# Nanobody replacements against a cytidyltransferase-like protein

The target is a cytidyltransferase-like domain-containing protein from a Flavobacteriales bacterium.

Target sequence: MKEGEDKTAVFSFGRMNPPTTGHGKLIKKVMSVAKKVGGIPMIYPSKTEDKKKNPLTYKTKVEVLTDVFGDVINTNTNIKTPFDVLEYLNKKKFSKVVFVVGSDRVAEFQKNMSKFVESDLENIKDFSVVSAGDRDPDAEGVKGISGSKMREYVKKDKFKKFTVGLMTNNSKLAKKVFKELQKRMK

The binder is a nanobody of 124 residues.

Starting sequence: QVQLVESGGGLVQAGGSLKVSCAASGRSFEFLDMAWFRQAPGKEREFVSGILHDGRTKYADSVKGRFTISRDNTKNTVSLQMDSLKPEDTAVYYCAAVYMSLYYGLDEGDMKYWGQGTQVTVSS

Modelled complex:
């Protein structure tokens, strides 16, 4: 309620299933922007679980994310889209919000989320969207290491290729993530 | 909060047509990405068709060319026109929605709001 009063939130959101090095770059950009504007950096992993694009459990996803990025990872809300984050931050009375996204999504989210803030959210007074510098690592058709490519490596039993793209260098976590994905994508 | 109510289901002969509609109540329909899913007895629920907040459409391969999705932002409705119906199209049809997606996809797991479903039965 008063947590966000007169403060700036700088956030991003993603499926992160599993968390990749691309998501790591996005998170570091959120932290950099937050430092620059004096805001609070926040990462909201999607809570969605399914066999297709969200096979990693939320618990394991968060374990990987917090192992690398600690308290920047926000785990106390039921978030499926960035609009849910806006509603949450508005309820927490943040007056200034910055959304950091892949370069391919900036214009779309700036247009639509600004209208949503203006029409539906009374506490957020200043909203902007900032490019992360690269395409969204969860976007369809992203070249290189994407969540989709990582899940493909799991289906093909390619553990070494999988570990190259995984956010964490912790080998025990990497094995846990790989095994969980193998089980849940069946 | 968004509430979704389907209508227009029923019994139709193979080769016939049927239109199902989904009315959304609540705020901010213009920011919703919307989709139709269906579930036949004993089968998993599957994607049928979707329409993004900006009007872009997607179709499952099994319905391409036969089904047409549309939206009417003045009436807060999404409709699915189903032509050349086959017995295999028999299912409960569910409307689903989520605020503007990051992913341009309308996967079942990304949906937040669901209707109660409407039965479509195609007899041979």

The target site combines aromatic residues (F13, F83, F109, F116) with charged ones (R15, K53, D84, R105, E108, K115) across helices, strands and loops. Both chains are numbered sequentially, without antibody numbering. All structures here are modeled, so every binding effect is a prediction rather than a measurement.

Each step makes replacements in the baseline, the best binder so far.

## Step 1: H53K, R56Y, V98N, G109N

Problem: How do H53K, R56Y, V98N and G109N affect recognition of the target?

Solution: Predicted recognition suffers badly. In the baseline, CDR2 residues H53 and R56 form a hydrogen bond and a salt bridge with target E108. In CDR3, V98 grazes target T81, and G109's backbone bonds to target T48. The variant has no reliable pose, and no single replacement can be blamed.

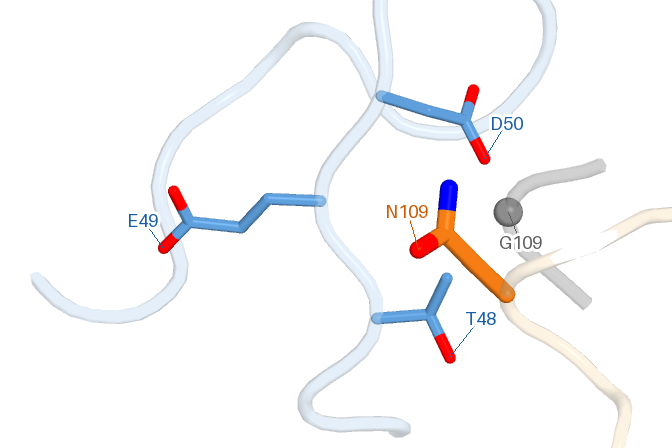
G109N near target T48, E49 and D50, with the old side chain gray, the new one orange and target residues blue. Throughout, dashed lines are the polar contacts of just the one model drawn; only those that persist from model to model count as bonds in the text.

## Step 2: M111Q, K112W

Problem: Does the M111Q, K112W variant bind more tightly than the baseline?

Solution: No, predicted binding is far weaker. In CDR3, M111 bonds through its backbone to target K80, while K112 forms a salt bridge with target D84. Tryptophan cannot supply that charge, which may contribute, but the new pose is too uncertain to interpret.

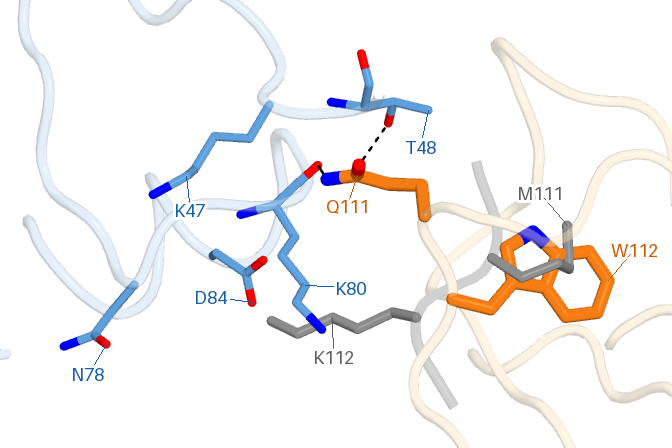
K112W and M111Q near target N78, K80 and D84.

## Step 3: F31W

Problem: Should I prioritize F31W when choosing binders to make?

Solution: No, predicted binding falls sharply. F31, in CDR1, rests against target F83, N112, K115 and F116. With tryptophan, no convincing complex emerges, suggesting that this patch cannot accommodate the larger ring.

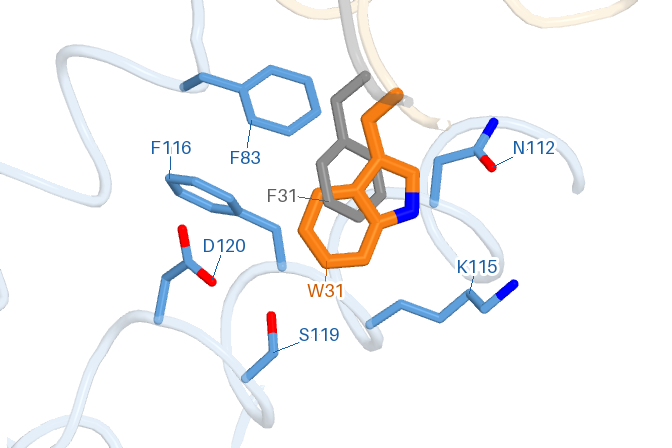
F31W near target F83, N112, K115 and F116.

## Step 4: M100Q

Problem: What does M100Q do to recognition?

Solution: Predicted recognition improves. M100, in CDR3, lies against target F83, E108, F109 and N112. Glutamine keeps the aromatic contacts and hydrogen-bonds to E108 and N112, so its amide seems to suit this partly polar spot. Binder H53 loses its bond to E108, but binder D54 also loses an unfavorable approach to that acid. M100Q enters the baseline.

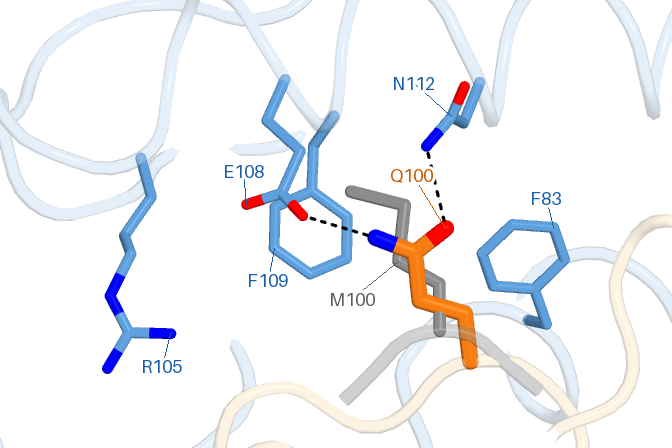
M100Q near target F83, E108, F109 and N112.

## Step 5: F31H, S101R, G109L, K112R

Problem: Do F31H, S101R, G109L and K112R together tighten binding?

Solution: No, binding is expected to be much weaker. Beforehand, binder F31 covers the target's F83/F116 patch, S101 touches target T81, G109 bonds to target T48 and K80, and K112 pairs with target D84. Afterward, the binder cannot be placed reliably. Added bulk at 101 and 109 is one possible cause.

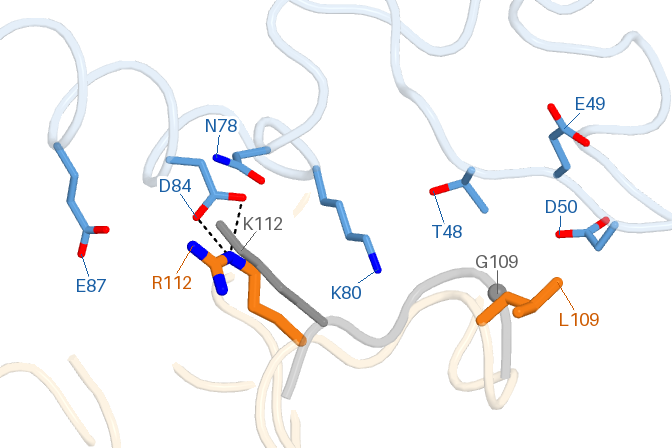
K112R and G109L near target T48, K80 and D84.

## Step 6: R27L, S28A, L102I, G109R

Problem: Is the combination of R27L, S28A, L102I and G109R worth prioritizing?

Solution: No, modeled binding falls. In CDR1, leucine 27 loses arginine's faint target contact, and alanine 28 touches target F116 but lacks serine's hydrogen bond to target D120. In CDR3, isoleucine 102 keeps the hydrophobic contacts but loses the packing and backbone bond with target R105. Arginine 109 bonds to target E49 in place of T48. The lost hydrogen bonds may outweigh the gains.

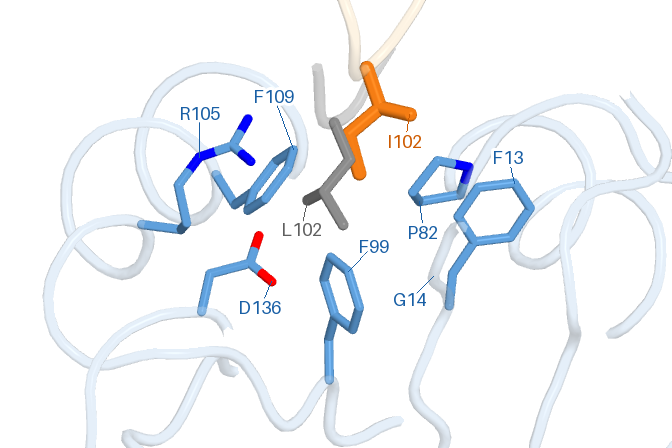
L102I near target F13, P82, R105 and F109.

## Step 7: F31L, L102I, Y103L, Y104N

Problem: Could you explain the effect of F31L, L102I, Y103L and Y104N on recognition?

Solution: Recognition is predicted to suffer. Leucine 31 loses target F83 and K115, and isoleucine 102 stops packing against target R105. Further along CDR3, leucine 103 cannot make tyrosine's hydrogen bonds to target R15 and D138, and asparagine 104 loses the bond to target E108. The smaller side chains probably reach less of the site.

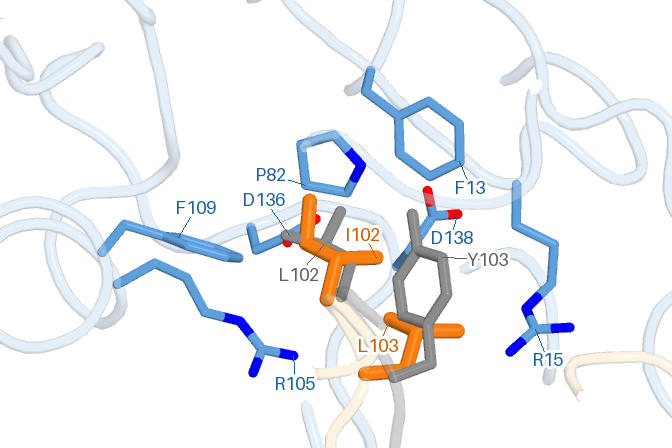
L102I and Y103L near target F13, R15, R105 and D138.

## Step 8: F31V, Y99G, Y104W, Y113W

Problem: Does the variant with F31V, Y99G, Y104W and Y113W bind more tightly?

Solution: No, computed binding is far weaker. Binder F31 and CDR3's Y99 both cover target F83 and F116, Y104 bonds to target E108, and Y113 skims target D84 and E87. Removing both rings from the aromatic patch is a plausible cause, though no dependable pose remains to show it.

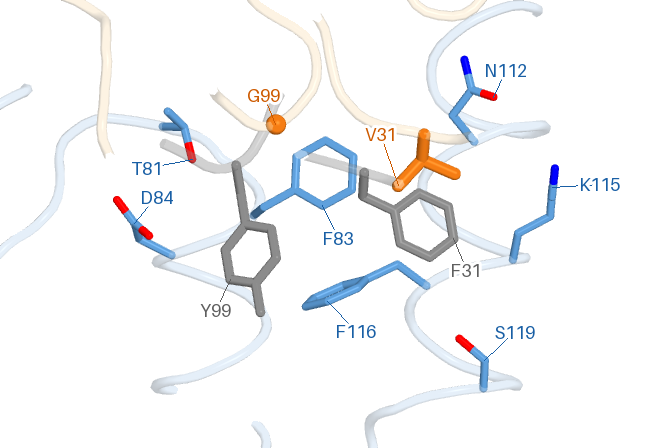
F31V and Y99G near target F83, K115 and F116.

## Step 9: Y99I, S101H, L102W, D110W

Problem: Should Y99I, S101H, L102W and D110W be a priority?

Solution: No, predicted binding drops steeply. Isoleucine 99 retains target F83 and F116, but histidine 101 only brushes target T81. Tryptophan 102 reaches target F99 while losing F13 and R105. Tryptophan 110 trades aspartate's repulsion with target D50 for packing against S46 and T48. Binder Q100 also loses its bond to target E108, suggesting that the bulkier residues shift CDR3.

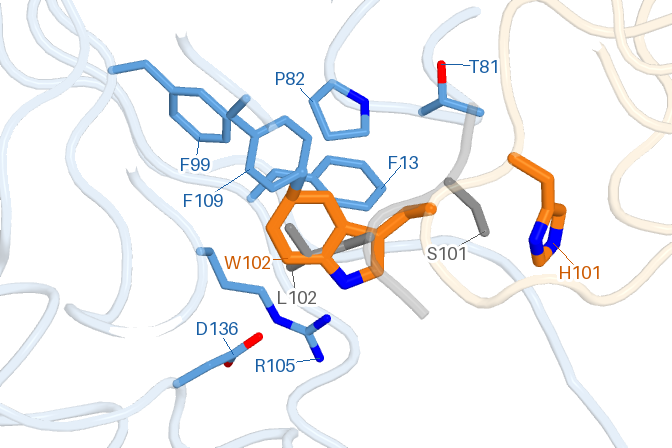
L102W and S101H near target F13, T81, F99 and R105.

## Step 10: V98R, D110E

Problem: How does recognition respond to V98R and D110E?

Solution: It is predicted to improve. Arginine 98 rests against target T81, which valine only grazes. D110 sits near the like-charged target D50, whereas the longer glutamate forms a salt bridge with target R15. Binder D107 switches from target K52 to R15, and binder K112 gains target E87. Better charge pairing may explain the result, and both replacements are carried forward.

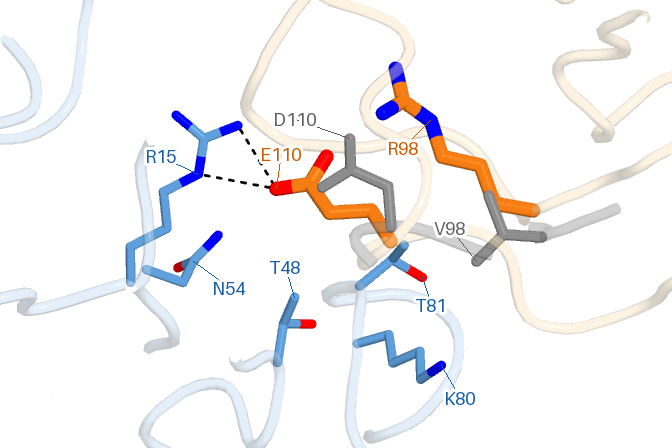
D110E and V98R near target R15, T48 and T81.

## Step 11: D107P

Problem: Does the D107P variant bind more tightly than the baseline?

Solution: No, predicted binding is essentially unchanged. In CDR3, aspartate's salt bridge with target R15 gives way to proline's faint contact with R15 and D50. The bridge appears dispensable, perhaps because binder E110 also pairs with R15. The baseline stays.

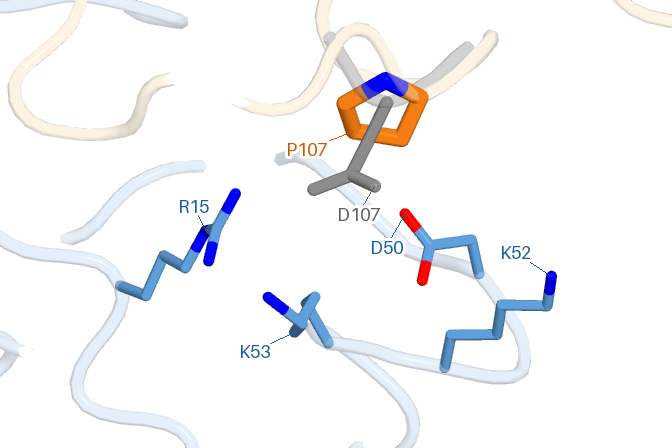
D107P near target R15, D50, K52 and K53.

## Step 12: S28T, G105D, D107P, G109D

Problem: Should I prioritize S28T, G105D, D107P and G109D together?

Solution: Yes, predicted binding rises. Threonine 28 sits more firmly against target F116 than serine does. G105 in CDR3 has no steady contact, but aspartate there forms salt bridges with target R15 and K53. Proline 107 gives up R15 and rests on target T48. Aspartate 109 trades glycine's backbone bond with T48 for packing there and bonds to target E49 and K80. The new acids plausibly suit these lysine- and arginine-bearing loops, but credit is shared, and all four replacements join the baseline.

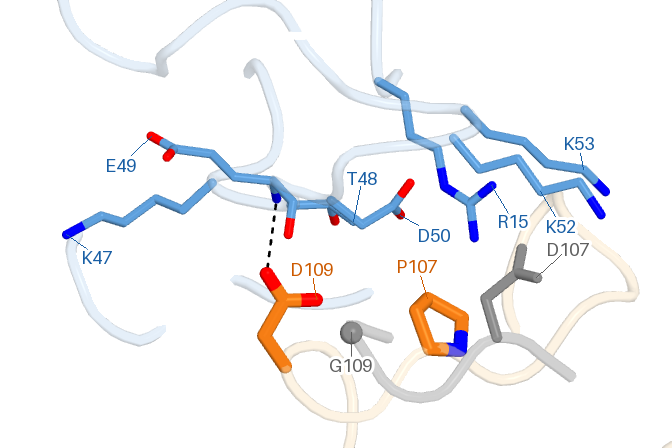
G109D and D107P near target R15, T48, E49 and K53.

## Step 13: S101F

Problem: What effect does S101F have on recognition?

Solution: Predicted recognition suffers greatly. Serine lightly touches target T81, P82, R105 and F109, while phenylalanine presses against F13, T81 and P82. The added contacts do not explain the loss. Crowding is possible, since the arginine and histidine variants also fare poorly, albeit alongside other replacements.

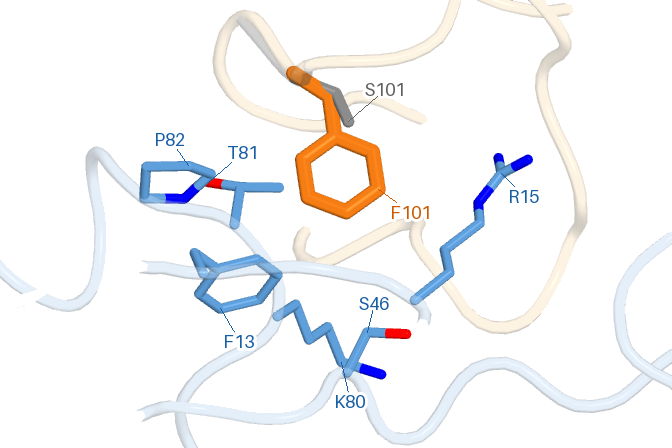
S101F near target F13, T81 and P82.

## Step 14: R98N

Problem: Is binding tighter with R98N?

Solution: No, it is predicted to be weaker. Asparagine keeps the contact with target T81 and removes arginine's repulsion with target R15, yet binder P107 loses target T48. Arginine may help shape CDR3, though the contacts leave this unsettled.

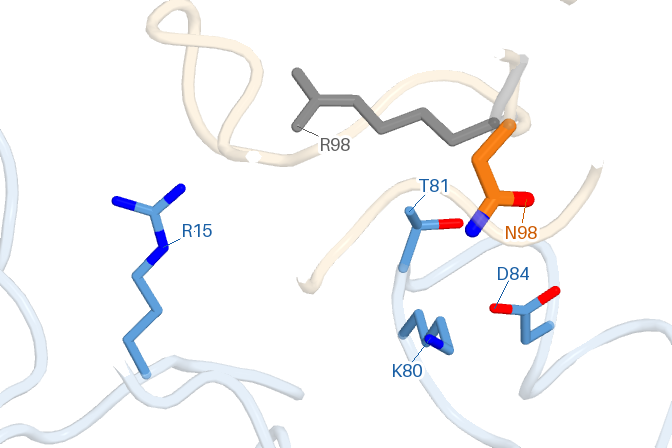
R98N near target R15, K80 and T81.

## Step 15: Q100R

Problem: Does Q100R deserve priority?

Solution: No, expected binding falls. Arginine keeps target F83 and F109 and forms a salt bridge with target E108, but loses glutamine's hydrogen bond to target N112. Methionine lacks that bond too, suggesting that this spot prefers an amide linking both polar partners.

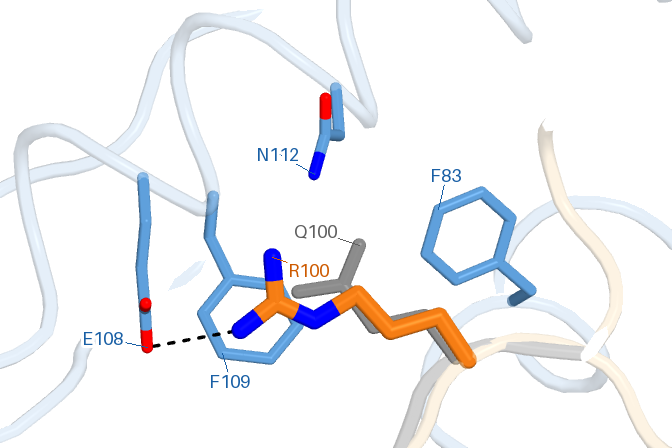
Q100R near target F83, E108, F109 and N112.

## Step 16: T28N, L102F, Y104M, P107Y

Problem: How do T28N, L102F, Y104M and P107Y change recognition?

Solution: Modeled recognition suffers severely. Asparagine 28 exchanges target F116 for a bond to D120. Phenylalanine 102 reaches target F99 and V101 but leaves P82. Methionine 104 loses tyrosine's bond to target R105, and tyrosine 107 extends beyond target T48 to R15 and D50. The losses may matter, but the contacts do not account for so large a fall.

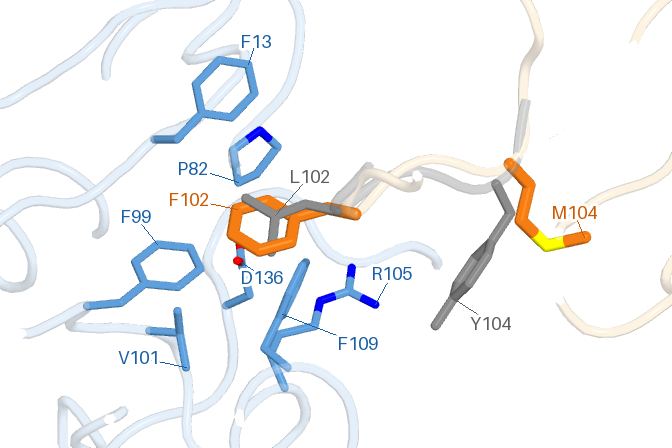
L102F and Y104M near target F13, P82, F99 and R105.

## The resulting binder

The best design comes from step 12 and carries S28T, V98R, M100Q, G105D, D107P, G109D and D110E. It is predicted to bind far better than the starting nanobody, with a confidently modeled interface.

Final sequence: QVQLVESGGGLVQAGGSLKVSCAASGRTFEFLDMAWFRQAPGKEREFVSGILHDGRTKYADSVKGRFTISRDNTKNTVSLQMDSLKPEDTAVYYCAARYQSLYYDLPEDEMKYWGQGTQVTVSS

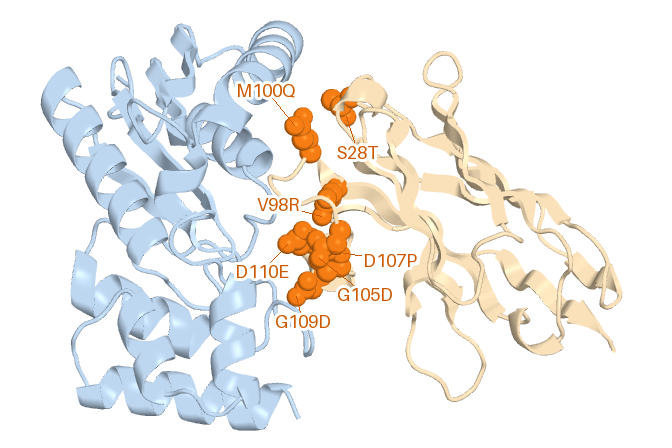
The final complex, with the target pale blue, the binder pale orange and side chains that differ from the start as orange spheres.

## What the target wants

The predictions favor a binder led by CDR3, with help from CDR1. Binder F31 and Y99 cover the target's aromatic F83/F116 patch, and binder L102 fits against target F13, P82 and F109. Glutamine at 100 has the clearest individual support, bonding to target E108 and N112. Binder Y103 and Y104 hydrogen-bond to target R15 and R105, respectively.

Around this core, the predictions favor complementary charge: acids at binder 105 and 110 for target R15, and lysine at 112 for target D84 and E87. Binder P107 and D109 rest on target T48, though their benefit is seen only in combination. Arginine is preferred to asparagine at 98.

The predictions argue against tryptophan at 31, bulk at 101 and arginine at 100. Every variant replacing L102 or Y104 also fares worse, always alongside other changes. Extra contacts alone are a poor guide to predicted binding at this site.